# A minibinder against a DUF6634 family protein

The surface covered by the binder ran from the target's N-terminal helix across a patch of hydrophobic side chains to the edge of a strand. The target was a DUF6634 family protein from Rhodopseudomonas palustris, and the binder was a helical protein of 82 residues.

Target sequence: MDLEARIIAASEECDLIRASGGPDDALLADAPTLDPYEFEQISAFRIFRGIVRGHPQLHDGDQISTTLVIAVDPHLRWARTLTGWYRLRHPK

Starting binder: SELEEVLESMLEFYEENEEVLKKKWKEFPILRYFLIAFGLFFAVVRFGKNGDVPFTEEELEELVEILERFKREVEKILEEES

Modelled complex:
Amino acid sequence: MDLEARIIAASEECDLIRASGGPDDALLADAPTLDPYEFEQISAFRIFRGIVRGHPQLHDGDQISTTLVIAVDPHLRWARTLTGWYRLRHPK
Amino acid sequence: SELEEVLESMLEFYEENEEVLKKKWKEFPILRYFLIAFGLFFAVVRFGKNGDVPFTEEELEELVEILERFKREVEKILEEES
């Protein structure tokens, strides 16, 4: 899927997440964790920073900054970025 | 660098039009597309390889082209709404 289509799909996914109330437990079970995590406002954008574990493309223990956060669980158990789902563990 | 100059230009554009963009974001899909493309570009330029998904040079070039195209469409909306 080309990059423009991915951007448009992310916009549509944000709407779907709001309508559905978030991912089910099965989807979250395989999501990487951010532990500890912190929420950060950087200019126009909100992102998470944290130590990642269980990410298919990153090494456990890496400190990362996510891409743009498009949805966050009101109970802070999960977040969706432009690239995927994260489970949020302990805040920093 | 050229990418950092583009980023600064986009940040100035966003800051100049922030109120309209935030107010009309849900009405005009192109505003959302622009903000998403801008957020991706911002993350790649500021975080580079420390981000959660790296972009190739080809993908970054494509992103800049998309971002600039979306910005032009946003500018048309801003002119009509002023």
């Amino acid at each position: 899927m080309d990059l423009e289509a991915r951007i448009i799909a992310a916009s549509e996914e944000c709407d779907l997440i709001r309508a559905s109330g978030g991912p089910d437990d099965a989807l979250l079970a395989d999501a990487p964790t951010l532990d500890p995590y912190e929420f950060e406002q950087i200019s126009a954008f909100r992102i998470f920073r944290g130590i990642v574990r269980g990410h298919p493309q990153l090494h456990d223990g890496d400190q990362i900054s996510t891409t743009l956060v498009i949805a966050v669980d009101p109970h802070l158990r999960w977040a969706r970025t432009l690239t995927g789902w994260y489970r949020l563990r302990h805040p920093k | 660098s050229e990418l950092e100059e583009v980023l600064e230009s986009m940040l100035e554009f966003y800051e100049e039009n922030e109120e309209v963009l935030k107010k009309k974001w849900k009405e005009f899909p192109i505003l959302r597309y622009f903000l998403i493309a801008f957020g991706l570009f911002f993350a790649v330029v500021r975080f580079g390889k420390n981000g959660d998904v790296p972009f190739t040079e080809e993908e970054l070039e494509e992103l800049v082209e998309i971002l600039e195209r979306f910005k032009r469409e946003v500018e048309k909306i801003l002119e009509e709404e002023s």

Every structure and outcome here came from computation, not from experiment. Each mutant was made from the working design, the best so far, and compared with it. Mutations always refer to the binder.

## The binder's central helix and flanking loops

Gly39Ser, in the central helix, was predicted to be harmless. Glycine had only grazed the target's Phe45, whereas serine rested against both Phe45 and Leu68. There seemed to be room for a small side chain but no gain from it, and glycine stayed.

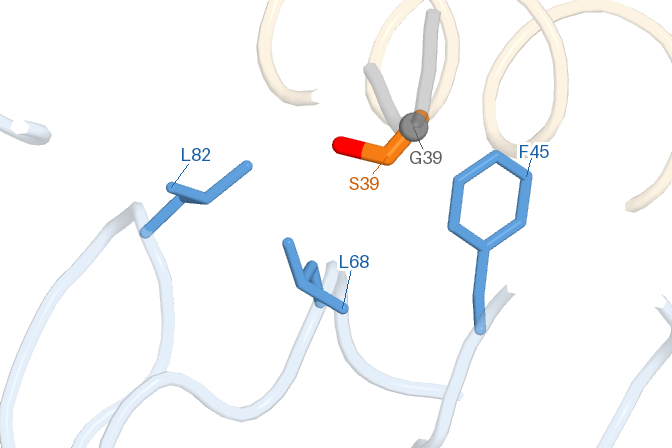
Gly39Ser near the target's Phe45, Leu68 and Leu82, with the old side chain gray, the new one orange and target residues blue. The close-ups each come from a single predicted structure, whose polar contacts are dashed; a bond that most other predictions lack is treated as absent in the text.

Together, Arg32Trp and Asp52Gly were predicted to be harmful, and the mutant could not be docked reliably. Helical Arg32 had hydrogen-bonded to the target's Ser11, while Asp52, in the following loop, had bonded to its Ser65, Thr67, Thr83 and Tyr86. Either loss might have been responsible.

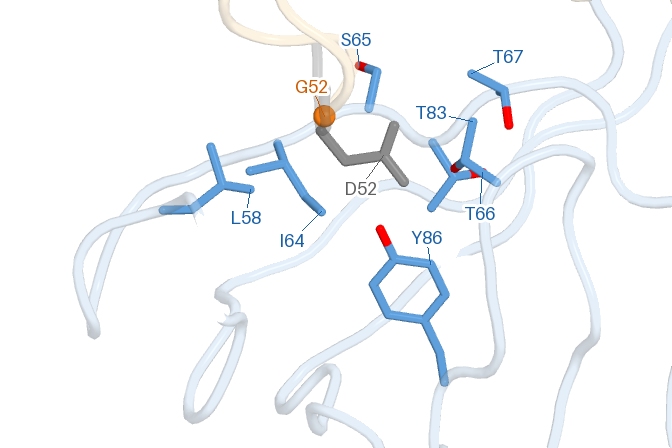
Asp52Gly beside the target's Ser65, Thr67, Thr83 and Tyr86.

In that loop, Gly51Leu was predicted to be helpful. Glycine had hardly reached the target's Leu58 and Ser65; leucine lay against Thr67, probably covering unused surface. The binder's Arg32 and Ile36 also gained contacts, although its Asp52 lost some. This became the working design.

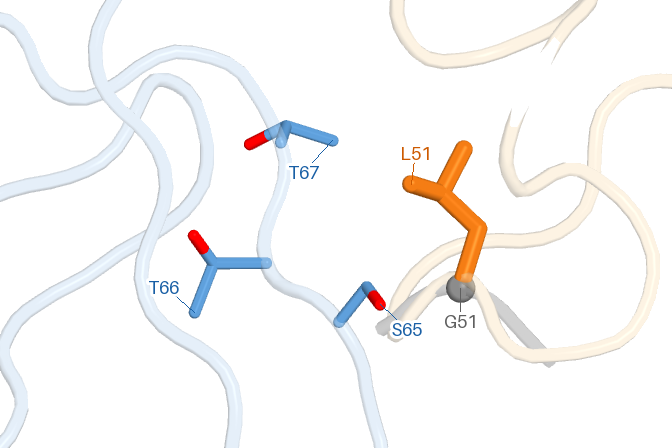
Gly51Leu alongside the target's Ser65, Thr66 and Thr67.

Lys26Tyr, in the loop before the central helix, was predicted to be harmful. Lysine had no lasting contact, and tyrosine both leaned on and hydrogen-bonded to the target's Arg18. However, the binder's Arg32 lost part of its hold on target Ser11, which may have outweighed the gain.

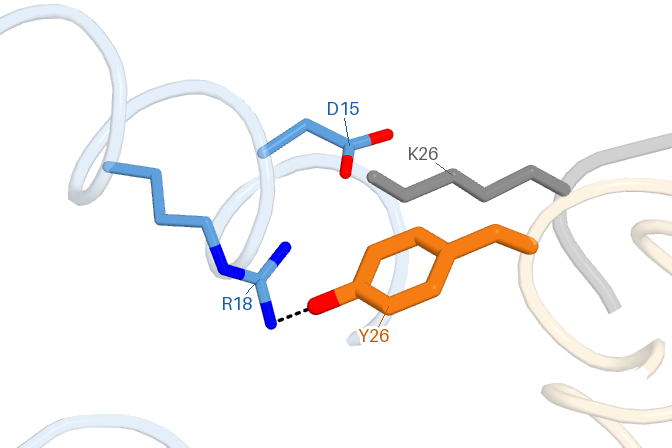
Lys26Tyr near the target's Asp15 and Arg18.

Pairing Ala37Asp with Phe42Leu in the central helix was also predicted to be harmful. Aspartate pressed a charge against the target's hydrophobic Ile7, which alanine had only brushed. Leucine kept phenylalanine's contact with target Ile42 but not with Phe45. Both were plausible costs.

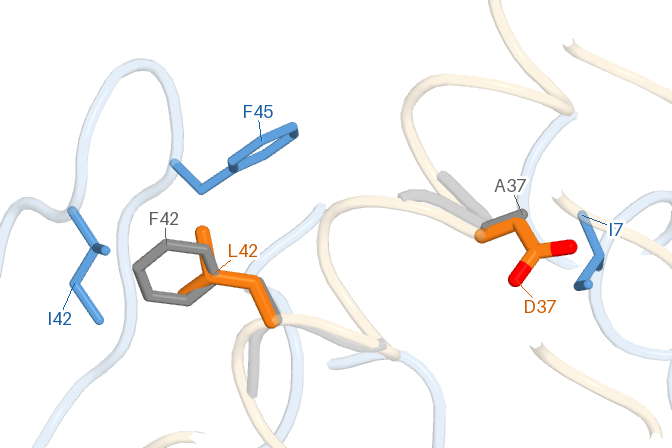
Phe42Leu and Ala37Asp with the target's Ile7, Ile42 and Phe45.

## The target's strand edge and N-terminal helix

The loop mutation Asp52Thr was predicted to be harmful. Aspartate had paired backbone to backbone with the target's Ser65 and hydrogen-bonded to Tyr86 and the Thr67 backbone. Threonine made none of these bonds, settling against target Leu58 and Ile64 instead. Packing apparently could not replace that polar network.

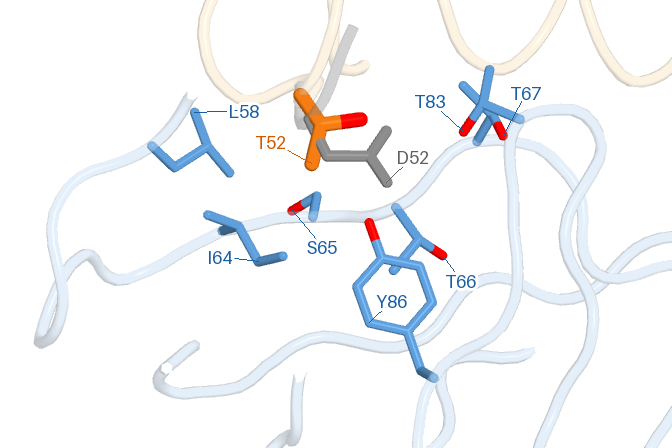
Asp52Thr among the target's Leu58, Ile64, Ser65, Thr67 and Tyr86.

Arg32Ala with Arg69Tyr was predicted to be very harmful. Arg32 had hydrogen-bonded to the target's Ser11 and formed a salt bridge with Asp15, while Arg69, in the binder's last helix, had bridged to target Glu4. Neither replacement made more than glancing contact, and this mutant could not apportion the blame.

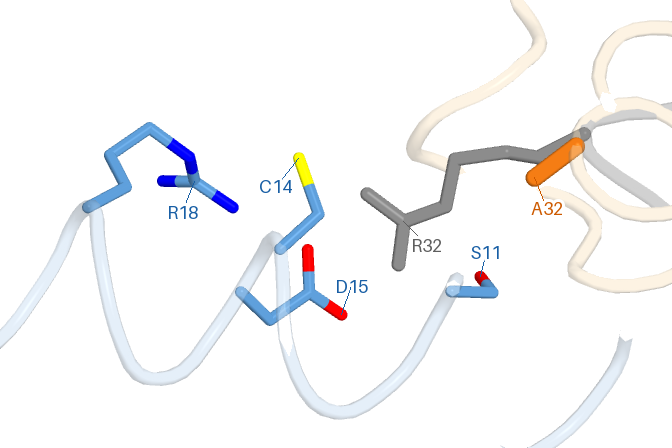
Arg32Ala facing the target's Ser11, Cys14, Asp15 and Arg18.

The loop mutations Trp25Asn and Val53Arg were jointly predicted to be helpful. Tryptophan had skimmed the target's Arg18, and asparagine made no steady contact. Arginine kept valine's packing against target Thr83 but not Thr67. Polar side chains may suit these edges, though the contacts offered no clear explanation. Both were carried forward.

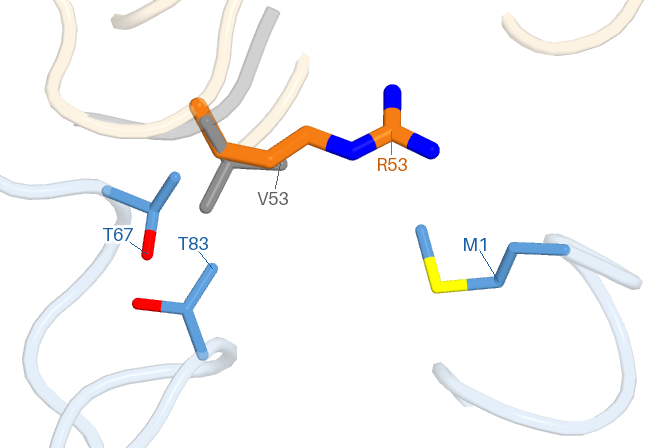
Val53Arg near the target's Met1, Thr67 and Thr83.

Next came Leu51Gln, which was predicted to be helpful and joined the working design. Leucine had rested on the target's Ser65 and Thr67, whereas glutamine hydrogen-bonded to the backbone of Thr66. An amide plausibly suited this polar strand edge better than a hydrocarbon did.

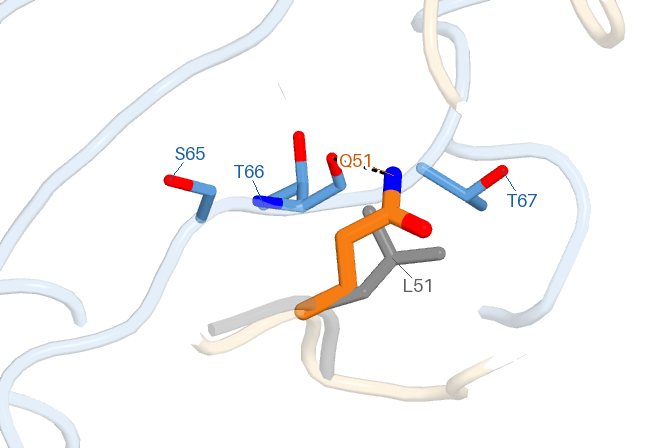
Leu51Gln beside the target's Ser65, Thr66 and Thr67.

## The hydrophobic patch and its borders

Combining Leu40Thr and Arg69Val was predicted to be helpful. In the central helix, threonine sat against the target's Leu82 just as leucine had. Valine gave up the salt bridge to target Glu4, so that bridge was evidently dispensable here. The binder's Arg53 and Phe55 now reached target Met1, and both mutations were kept.

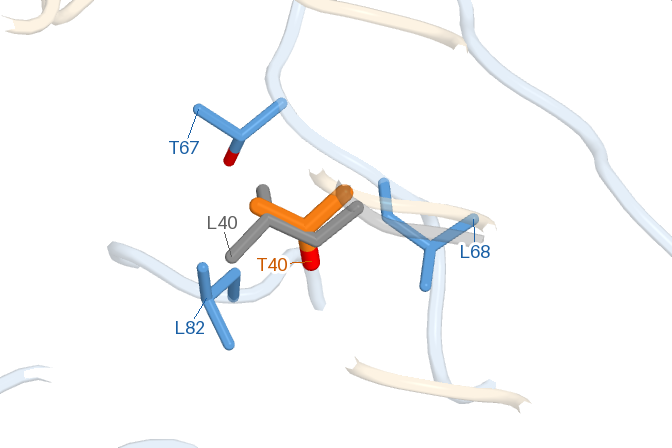
Leu40Thr near the target's Thr67, Leu68 and Leu82.

For Phe47Val with Leu63Val, the prediction was very harmful, with no trustworthy complex emerging. Phe47, in the central helix, had lain across the target's Glu40 and Ile47; Leu63, in the last helix, had scarcely met target Leu3 and Ile7. Shrinking them may have weakened the interface, the binder's own core, or both.

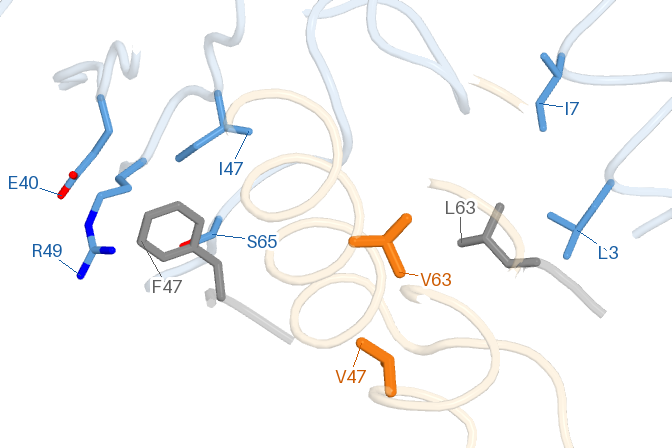
Phe47Val and Leu63Val laid onto the earlier design's pose, with the target's Leu3, Ile7, Glu40 and Ile47.

Leu35Phe plus Phe55His was predicted to be strongly harmful. The new helical phenylalanine packed against the target's Ala44 and Phe45, where leucine had made little contact, but the binder's Tyr14 and Glu18 lost their bonds to target Ser43. In the loop, histidine abandoned Phe55's hydrophobic contacts with target Met1 and Leu3. Either site could have caused the damage.

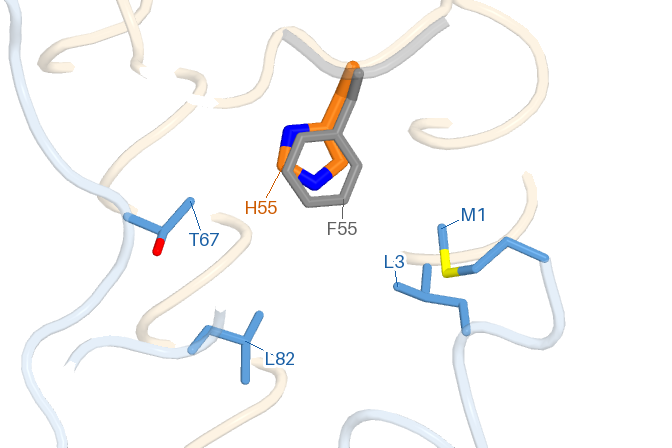
Phe55His near the target's Met1, Leu3, Thr67 and Leu82.

Ile36Val removed just one carbon from the central helix, yet was predicted to be very harmful. Isoleucine had touched the target's Ile7, Ala10, Ser11 and Leu68. Valine no longer reached Ala10 or Leu68, and the binder's Arg32 lost its hydrogen bonds to Ser11. This hollow seemed to need isoleucine's full length.

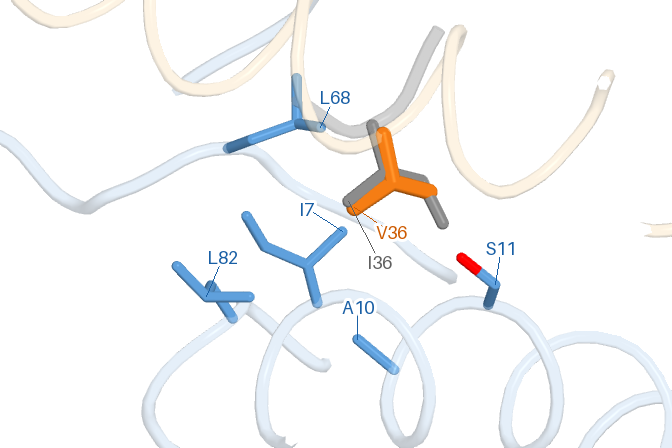
Ile36Val among the target's Ile7, Ala10, Ser11, Leu68 and Leu82.

One position along, Ala37Tyr was predicted to be severely harmful. Alanine had sat just within reach of the target's Ile7, and with tyrosine no dependable binding arrangement was found. The ring probably did not fit between the helices.

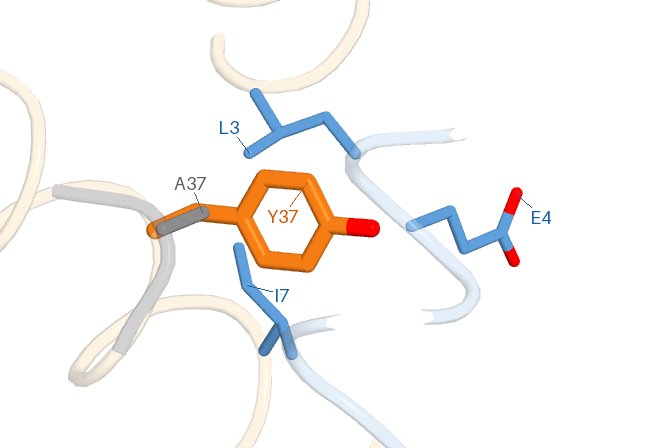
Ala37Tyr facing the target's Leu3, Glu4 and Ile7.

Gly39Lys, too, was predicted to be very harmful, leaving the binder's placement uncertain. Glycine had lain lightly against the target's Phe45 and Leu68. Since serine had been tolerated earlier, the likely problem was a long, charged side chain in a tight hydrophobic space.

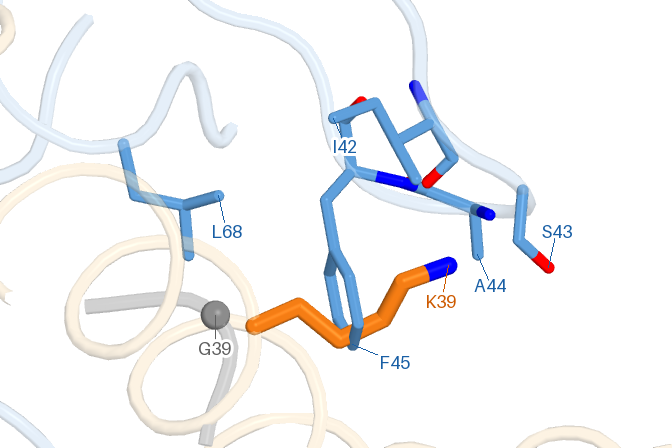
Gly39Lys laid onto the earlier design's pose, near the target's Phe45 and Leu68.

The mutant carrying Glu18Leu and Ala37Ile was predicted to be highly harmful and gave no convincing complex. Leucine could not make the hydrogen bond that Glu18, in the binder's first helix, had formed with target Ser43. Isoleucine added bulk where alanine had grazed target Ile7. Crowding would fit the other results at position 37, but the effects were not separated.

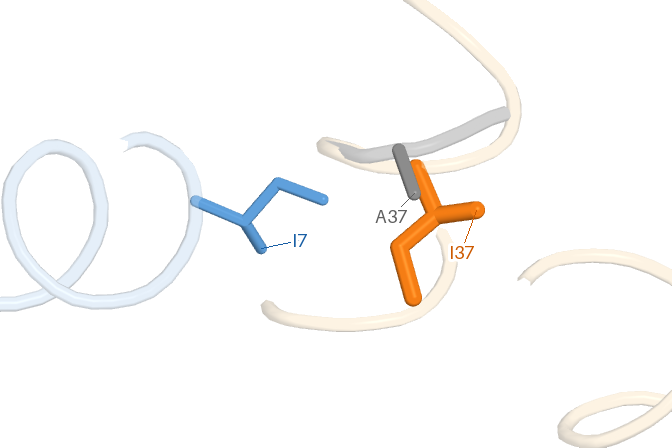
Ala37Ile beside the target's Ile7.

## Around the target's Leu82, Thr83 and N terminus

Thr40Leu, which restored the starting residue, was predicted to be very harmful. Both side chains touched the target's Leu82, but with leucine the binder's Asp52, Phe55 and Glu59 lost packing against target Ile64, Met1 and Leu3, respectively. This single change showed that threonine mattered in the working design, perhaps because its smaller size let neighbors settle closer.

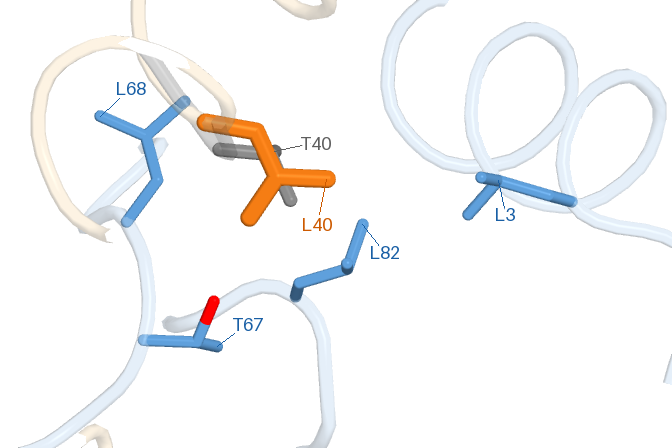
Thr40Leu with the target's Leu3, Thr67, Leu68 and Leu82.

In the loop, Arg53Phe was predicted to be harmful. Arginine had stretched between the target's Met1 and Thr83, while phenylalanine touched only Thr83, and the binder's Asp52 and Glu59 also lost packing. A long, flexible side chain seemed to suit this edge better than a rigid ring.

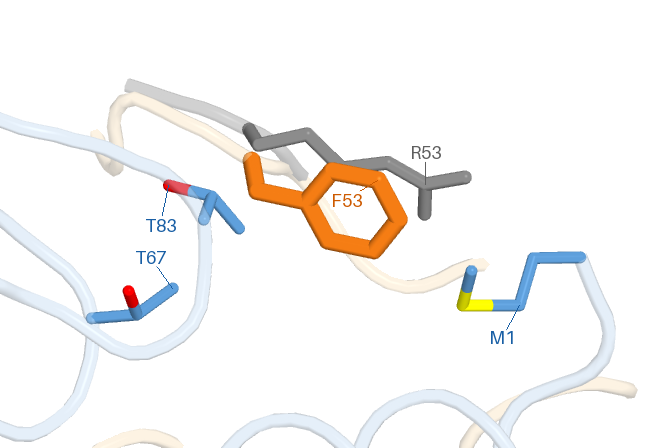
Arg53Phe near the target's Met1, Thr67 and Thr83.

## The whole interface

The best design overall carried Trp25Asn, Leu40Thr, Gly51Gln, Val53Arg and Arg69Val. It was predicted to be far better than the start, with a confidently modelled interface.

Final binder: SELEEVLESMLEFYEENEEVLKKKNKEFPILRYFLIAFGTFFAVVRFGKNQDRPFTEEELEELVEILEVFKREVEKILEEES

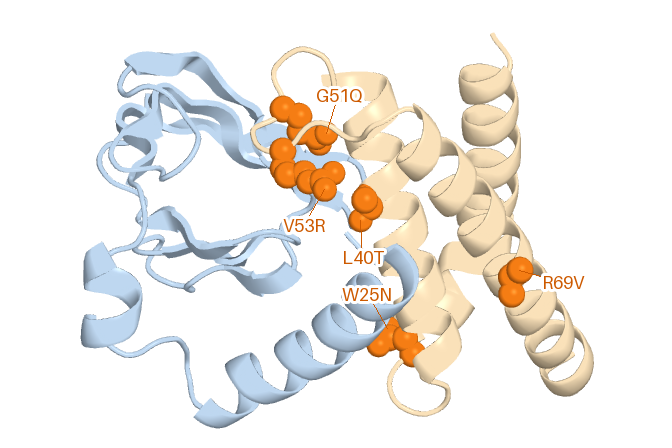
The final complex, with the target pale blue, the binder pale orange and side chains that differ from the start as orange spheres.

The predictions favored a closely fitted central helix on the binder: isoleucine at 36 reaching the target's Ala10 and Leu68, threonine at 40 against its Leu82, and small residues at 37 and 39. In the following loop they favored glutamine at 51, aspartate at 52 bonded to the target's Ser65, Thr67 and Tyr86, and arginine at 53.

The favored design also kept the binder's Phe42, Phe47 and Phe55 on hydrophobic target side chains, its Arg32 against target Ser11 and Asp15, and its Glu18 against target Ser43, although these were only mutated in pairs. The predictions argued against bulk or charge at binder positions 37 and 39, against shortening Ile36 or replacing Asp52, and against gaining a contact at the rim while loosening those nearer the center.